# Fitting a minibinder to a strand edge of MSS4

An exposed strand edge poses two chemical problems: its backbone needs hydrogen-bond partners in the right geometry, and the greasy and charged side chains around it need compatible neighbours. Here the edge belongs to a hymenopteran homolog of the guanine nucleotide exchange factor MSS4, and the binder has 67 residues. All structures and binding outcomes are computed predictions, not assay results.

Target: MSTNIIELKKDTEGKNKDKIYCSFCPSKMLNAGAARLINMDFALPYIHSKAEDKANQSETISAYWLIEDMYTFENIGVSHTVGNVKYLACADCERGPVGWHDLSTKKSYVASCRVKYE

Starting binder: QIIKFSPKVLELFERIIEIMKQRSGSGDYKAINFGSIKEVLPELKDEEEQKEFKELFELLLENDFFQ

Here is the predicted structure of the unmutated complex.
Amino acid sequence: MSTNIIELKKDTEGKNKDKIYCSFCPSKMLNAGAARLINMDFALPYIHSKAEDKANQSETISAYWLIEDMYTFENIGVSHTVGNVKYLACADCERGPVGWHDLSTKKSYVASCRVKYE
Amino acid sequence: QIIKFSPKVLELFERIIEIMKQRSGSGDYKAINFGSIKEVLPELKDEEEQKEFKELFELLLENDFFQ
Repeated sequence: MSTNIIELKKDTEGKNKDKIYCSFCPSKMLNAGAARLINMDFALPYIHSKAEDKANQSETISAYWLIEDMYTFENIGVSHTVGNVKYLACADCERGPVGWHDLSTKKSYVASCRVKYE
Repeated sequence: QIIKFSPKVLELFERIIEIMKQRSGSGDYKAINFGSIKEVLPELKDEEEQKEFKELFELLLENDFFQ
């Protein structure tokens, strides 16, 4: 997903213009305005990996929706701790990872290319 | 100074944990419905009790209580 397309998904404050949903089911993760788009590199295992799988294959994703407080999610699935993070997935269909949660900062990051917008 | 959790906070926390265990499938992810938590949190009328609940929830996440 190109950087130009994701620029169309943020408002003037850098927050998500649209609600953010699971790519595979109707589960809503975030309301509009709930997250801020940031540029940062983080390697995320490919979708369909189990949380206990070592990164059989991972890709570096450079654009994440930042969520400062987990209570901002409508719902989310969380993995066991892996190093200093937890992986995030759809709470309803359990497909993921769609992002990660940093246990040190308590911030959450949702990969912009792994979700649907409505 | 001795810090105690309110019995109401502990009762609500245990109720939420049981709901989360019931909703989680056999997979590696544990489902958290924050929308539902936010609807029941006002049962704690004291703002300090709501803060205690959130602190307990953070400890749950940090310590992998979902095993």

Each round changes the parent, meaning the best design so far. Residues cited with numbers up to 67 are the binder's; higher numbers are the target's.

## The third helix

Does E58→F impair predicted binding? No, it improves it, and the variant becomes the parent. The glutamate, in the third helix, forms a salt bridge with target K106, whereas phenylalanine lies against M70 and Y71. Covering that hydrophobic patch is probably worth more than the ion pair.

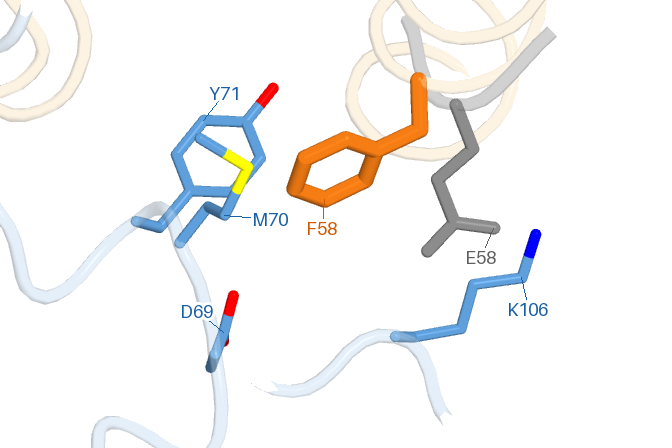
E58→F near target M70, Y71 and K106, with the old side chain gray, the new one orange and target residues blue. Dashes in these pictures mark polar contacts in a single prediction; the description keeps to bonds found in a majority of the models.

## The paired strand and its flanks

Which is predicted to bind more tightly, I32→V or the parent? Neither; they look equivalent, and the parent stays. Valine keeps this strand position's backbone hydrogen bond to target I76 but loses isoleucine's contact with V78, which appears dispensable.

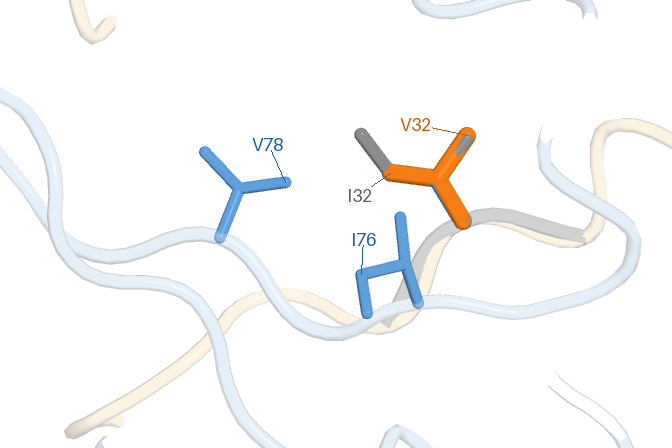
I32→V beside target I76 and V78.

Is modelled binding stronger or weaker with Y29→I + I32→V? Much weaker. In the loop before the strand, Y29 spreads across target G77, V78, S79, Y87, L88 and A89. Isoleucine reaches E94 but gives up V78, Y87 and L88. Since valine alone is tolerated at 32, losing the broad ring is the likely cause.

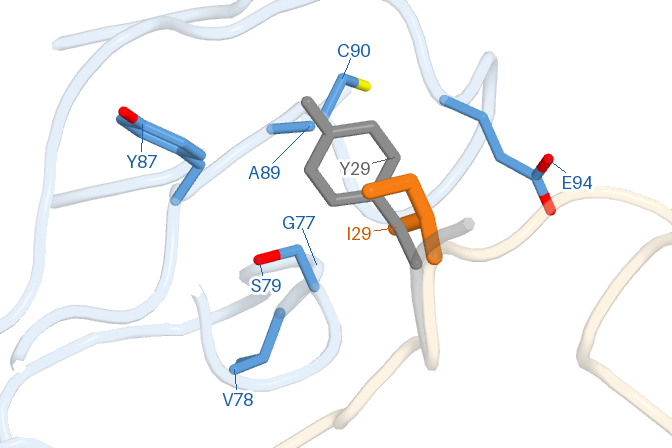
Y29→I among target G77, V78, S79, Y87, A89 and E94.

Up, down or flat: where does Y29→H + F34→I send predicted binding? Far down. F34, in the second helix, normally nestles among target M70, Y71, F73 and I76. Both changes shrink well-packed aromatics, but the variant cannot be placed reliably, and this round cannot divide the blame.

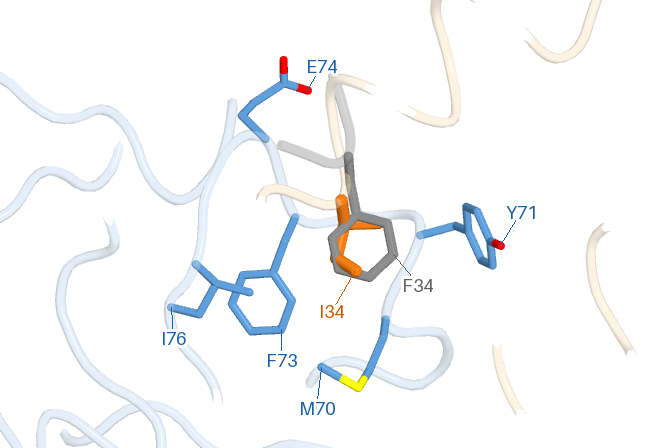
F34→I laid onto the parent's pose, near target M70, Y71, F73 and I76.

Would you expect a gain or a loss from F34→M + F58→D? A large predicted loss. Methionine keeps target Y71 and F73 but releases M70 and I76, while aspartate finds no lasting partner in place of M70 and Y71. Both changes uncover the same hydrophobic patch, so either could be responsible.

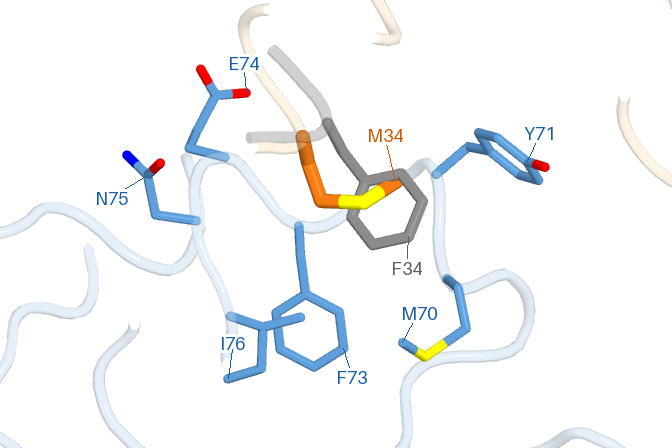
F34→M beside target M70, Y71, F73, E74 and I76.

## The tail and the neighbouring strand

Does D64→R impair computed binding? Yes, severely. In the tail loop, aspartate touches target H80, hydrogen-bonds to the T81 backbone and pairs with K86. Arginine holds no steady contact, plausibly because it is longer and brings a positive charge toward a lysine.

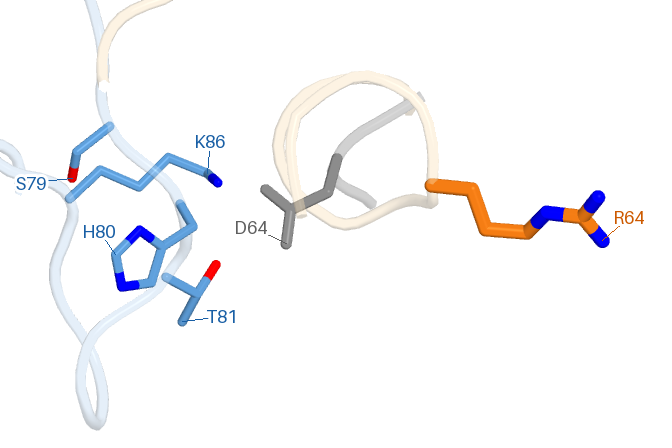
D64→R near target H80, T81 and K86.

Compare I32→H + E62→S with the parent: which is predicted to hold more tightly? The parent, by far. Histidine puts a polar ring where isoleucine meets target V78, and serine removes the third-helix charge that pairs with K106. Either might matter, but there is no dependable pose to inspect.

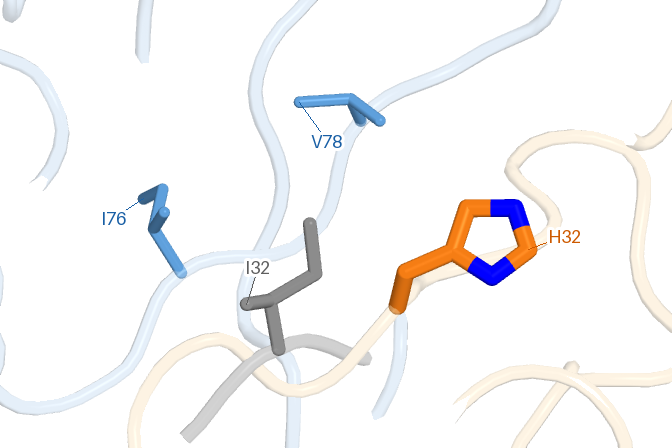
I32→H beside target I76 and V78.

Stronger or weaker: what is the prediction for D28→H + I32→G? Far weaker, with no trustworthy placement. Loop residue D28 only grazes target V78, S79 and H80. Glycine at 32 removes a side chain and may loosen the strand that pairs with I76, although its effect is not isolated.

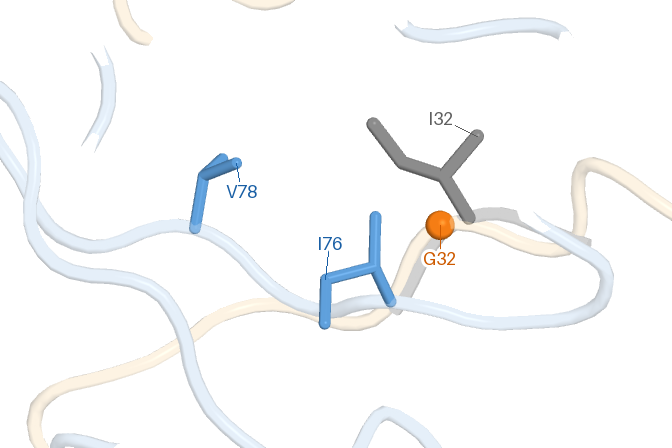
I32→G beside target I76 and V78.

Does E62→Q + Q67→Y move modelled binding up, down or not at all? Down. Glutamine at 62 trades the salt bridge with target K106 for contact with L103. At the tail's tip, tyrosine keeps the hydrogen bonds to the V78 and S79 backbone and adds packing. The lost charge pair may outweigh that addition, but neither change is tested alone.

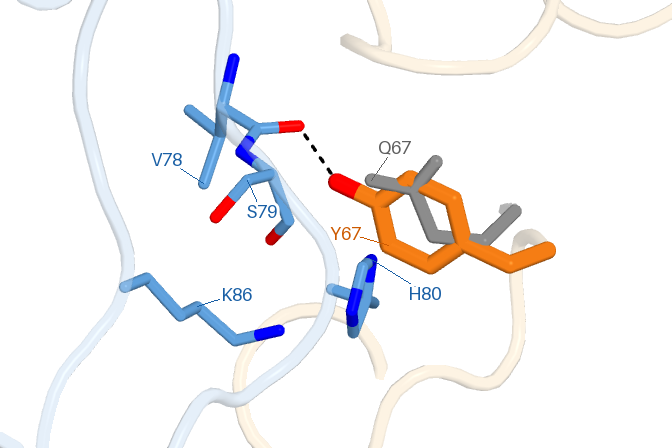
Q67→Y near target V78, S79 and H80.

## Along the strand edge

Is A31→L + F34→M a gain or a loss for predicted binding? A heavy loss. Strand residue A31 touches target A91; leucine instead meets G77, V78, S79, A89 and E94. Meanwhile, residue 34 switches its backbone partner from E74 to I76. The strand seems to slip out of register, and either change could drive that.

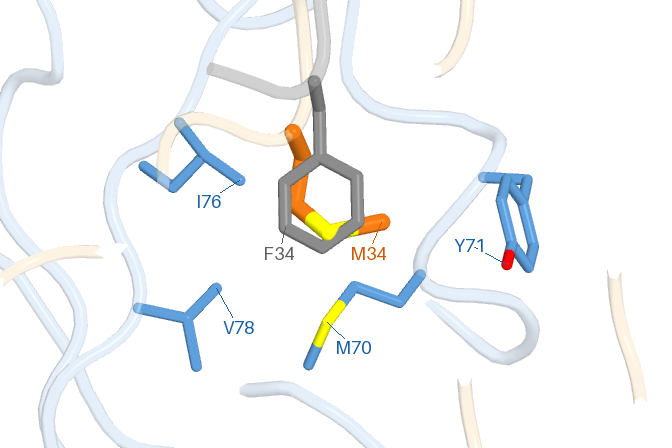
F34→M, with the old binder laid onto the new pose, near target M70, Y71, I76 and V78.

Is I32→P expected to impair binding? Yes, greatly, and no convincing complex emerges. Isoleucine pairs backbone to backbone with target I76. Proline lacks an amide hydrogen and fits strands poorly, so it probably breaks that pairing.

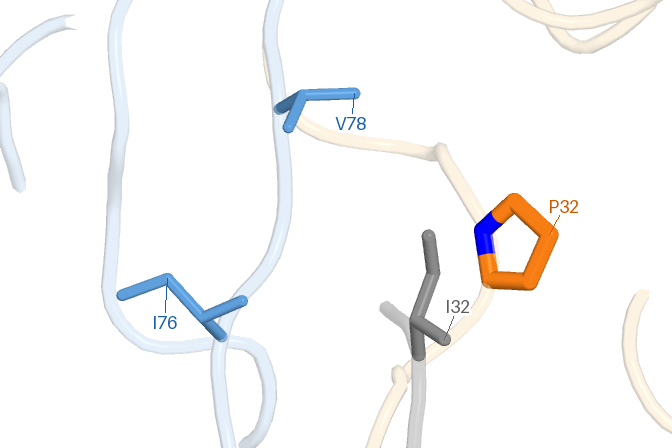
I32→P beside target I76 and V78.

Which has the tighter computed binding, Y29→E or the parent? The parent, by a wide margin. The variant's position is uncertain, but glutamate presumably cannot replace a ring over the largely nonpolar surface around target V78, Y87 and A89, where burying a charge would be costly.

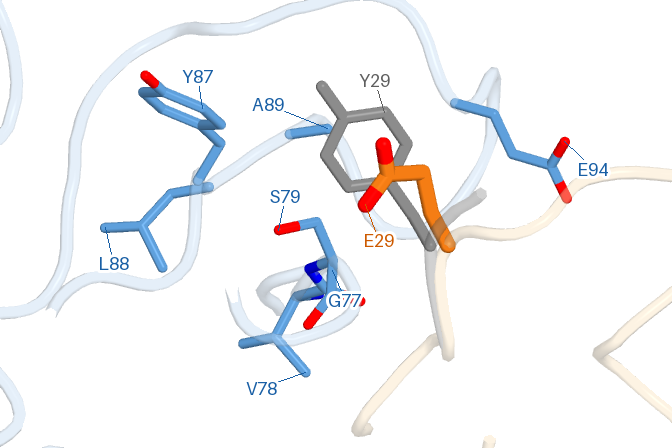
Y29→E among target V78, Y87, L88, A89 and E94.

Does F34→I alone make predicted binding stronger or weaker? Much weaker. Isoleucine retains target M70 and I76 but loses the aromatics Y71 and F73, and its backbone bond moves from E74 to I76. Phenylalanine apparently helps set the strand's register, and every variant replacing it fares poorly.

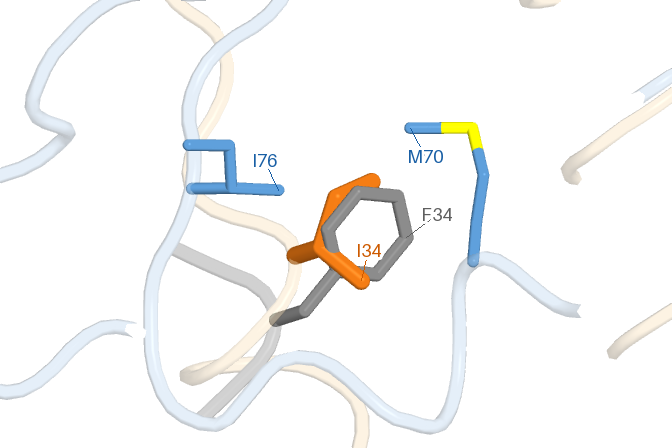
F34→I, with the old binder laid onto the new pose, near target M70 and I76.

Up, down or flat: how does I32→V + N33→D affect modelled binding? Up, and both changes pass into the parent. Valine keeps the bond to target I76, while strand residue 33 only brushes E74 and N75 before and after. Because valine alone is neutral, aspartate likely supplies the benefit, at least in this pairing. Its own contacts do not explain why, though elsewhere binder G25 and K54 gain hydrogen bonds to target E94 and Y71, respectively.

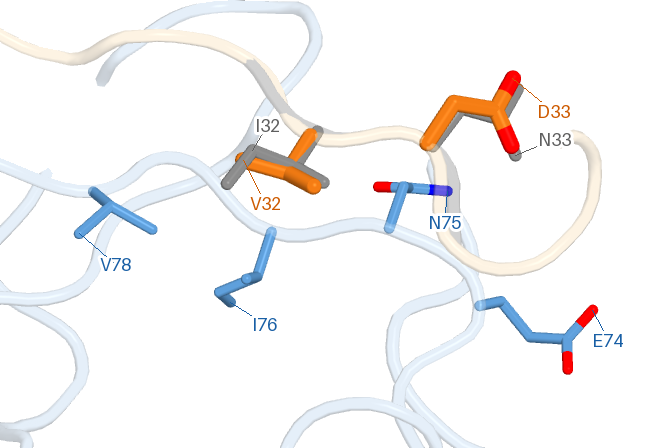
I32→V + N33→D beside target E74, N75, I76 and V78.

## The helical face

Would you call L61→F a gain or a loss? A predicted loss. This third-helix leucine rests on target M70 and V78; phenylalanine keeps both and adds packing against K86 and H101. However, binder F58 loses H101 and K106 while regaining Y71, suggesting that the larger ring displaces its neighbour.

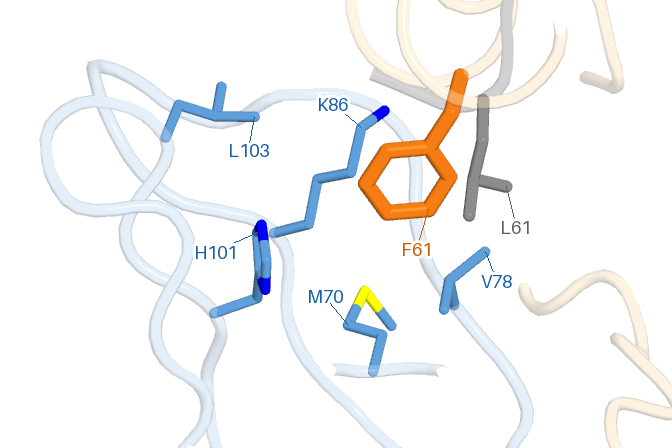
L61→F among target M70, V78, K86 and H101.

Does K38→Q impair predicted binding? No, it improves it, and the change is carried forward. In the second helix, glutamine keeps lysine's hydrogen bond to the target Y71 backbone, gives up a salt bridge with E74 and settles against Y71. A close neutral fit may serve better here than the charge pair.

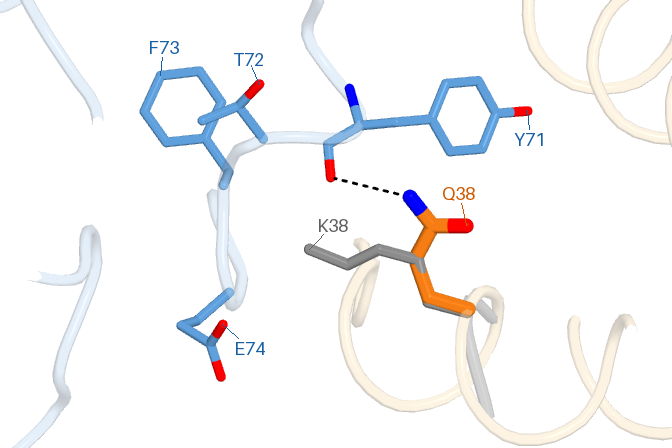
K38→Q near target Y71, F73 and E74.

Set F58→E against the parent: which is expected to bind more tightly? The parent, by far. Phenylalanine now touches target M70, H101 and K106, whereas glutamate reaches only K106, and binder L61 also loses M70 and V78. This reversal supports the inference that position 58 needs hydrophobic bulk.

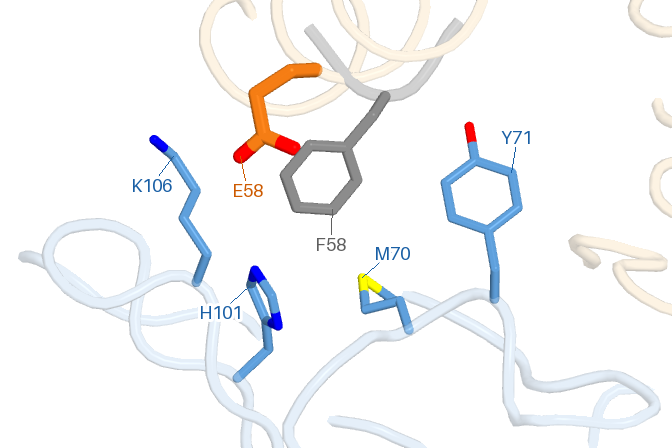
F58→E near target M70, Y71, H101 and K106.

## What the site asks of a binder

The best design carries I32→V + N33→D + K38→Q + E58→F. It is predicted to bind far better than the start, with a confidently modelled interface.

Final binder: QIIKFSPKVLELFERIIEIMKQRSGSGDYKAVDFGSIQEVLPELKDEEEQKEFKELFFLLLENDFFQ

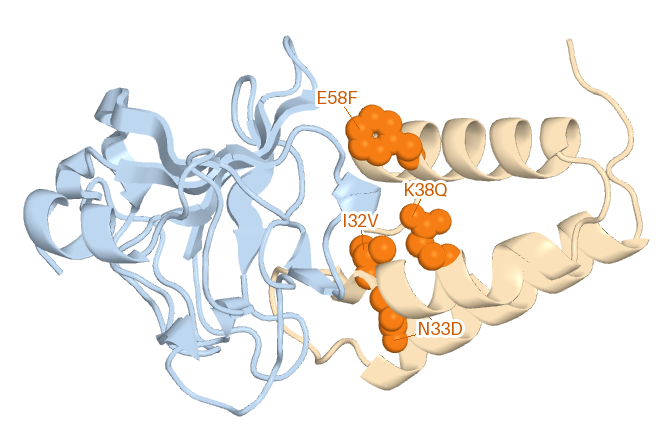
The final complex, with the target pale blue, the binder pale orange and side chains that differ from the start as orange spheres.

The predictions favor a short binder strand paired with the target backbone from E74 to V78 and flanked by two aromatics, Y29 and F34. Position 32 suits a β-branched residue, either isoleucine or valine, and aspartate is preferred at 33 alongside valine. On the helices, they favor phenylalanine at 58 over target M70, leucine beside it at 61, and glutamine at 38 against target Y71. The acid at 64 is best kept opposite target K86 and, less certainly, the acid at 62 opposite K106.

They disfavor proline in the strand, smaller replacements for the flanking aromatics, glutamate at 58, arginine at 64 and phenylalanine at 61. An added contact or salt bridge is no guarantee of better predicted binding, so each should be weighed against the packing it displaces.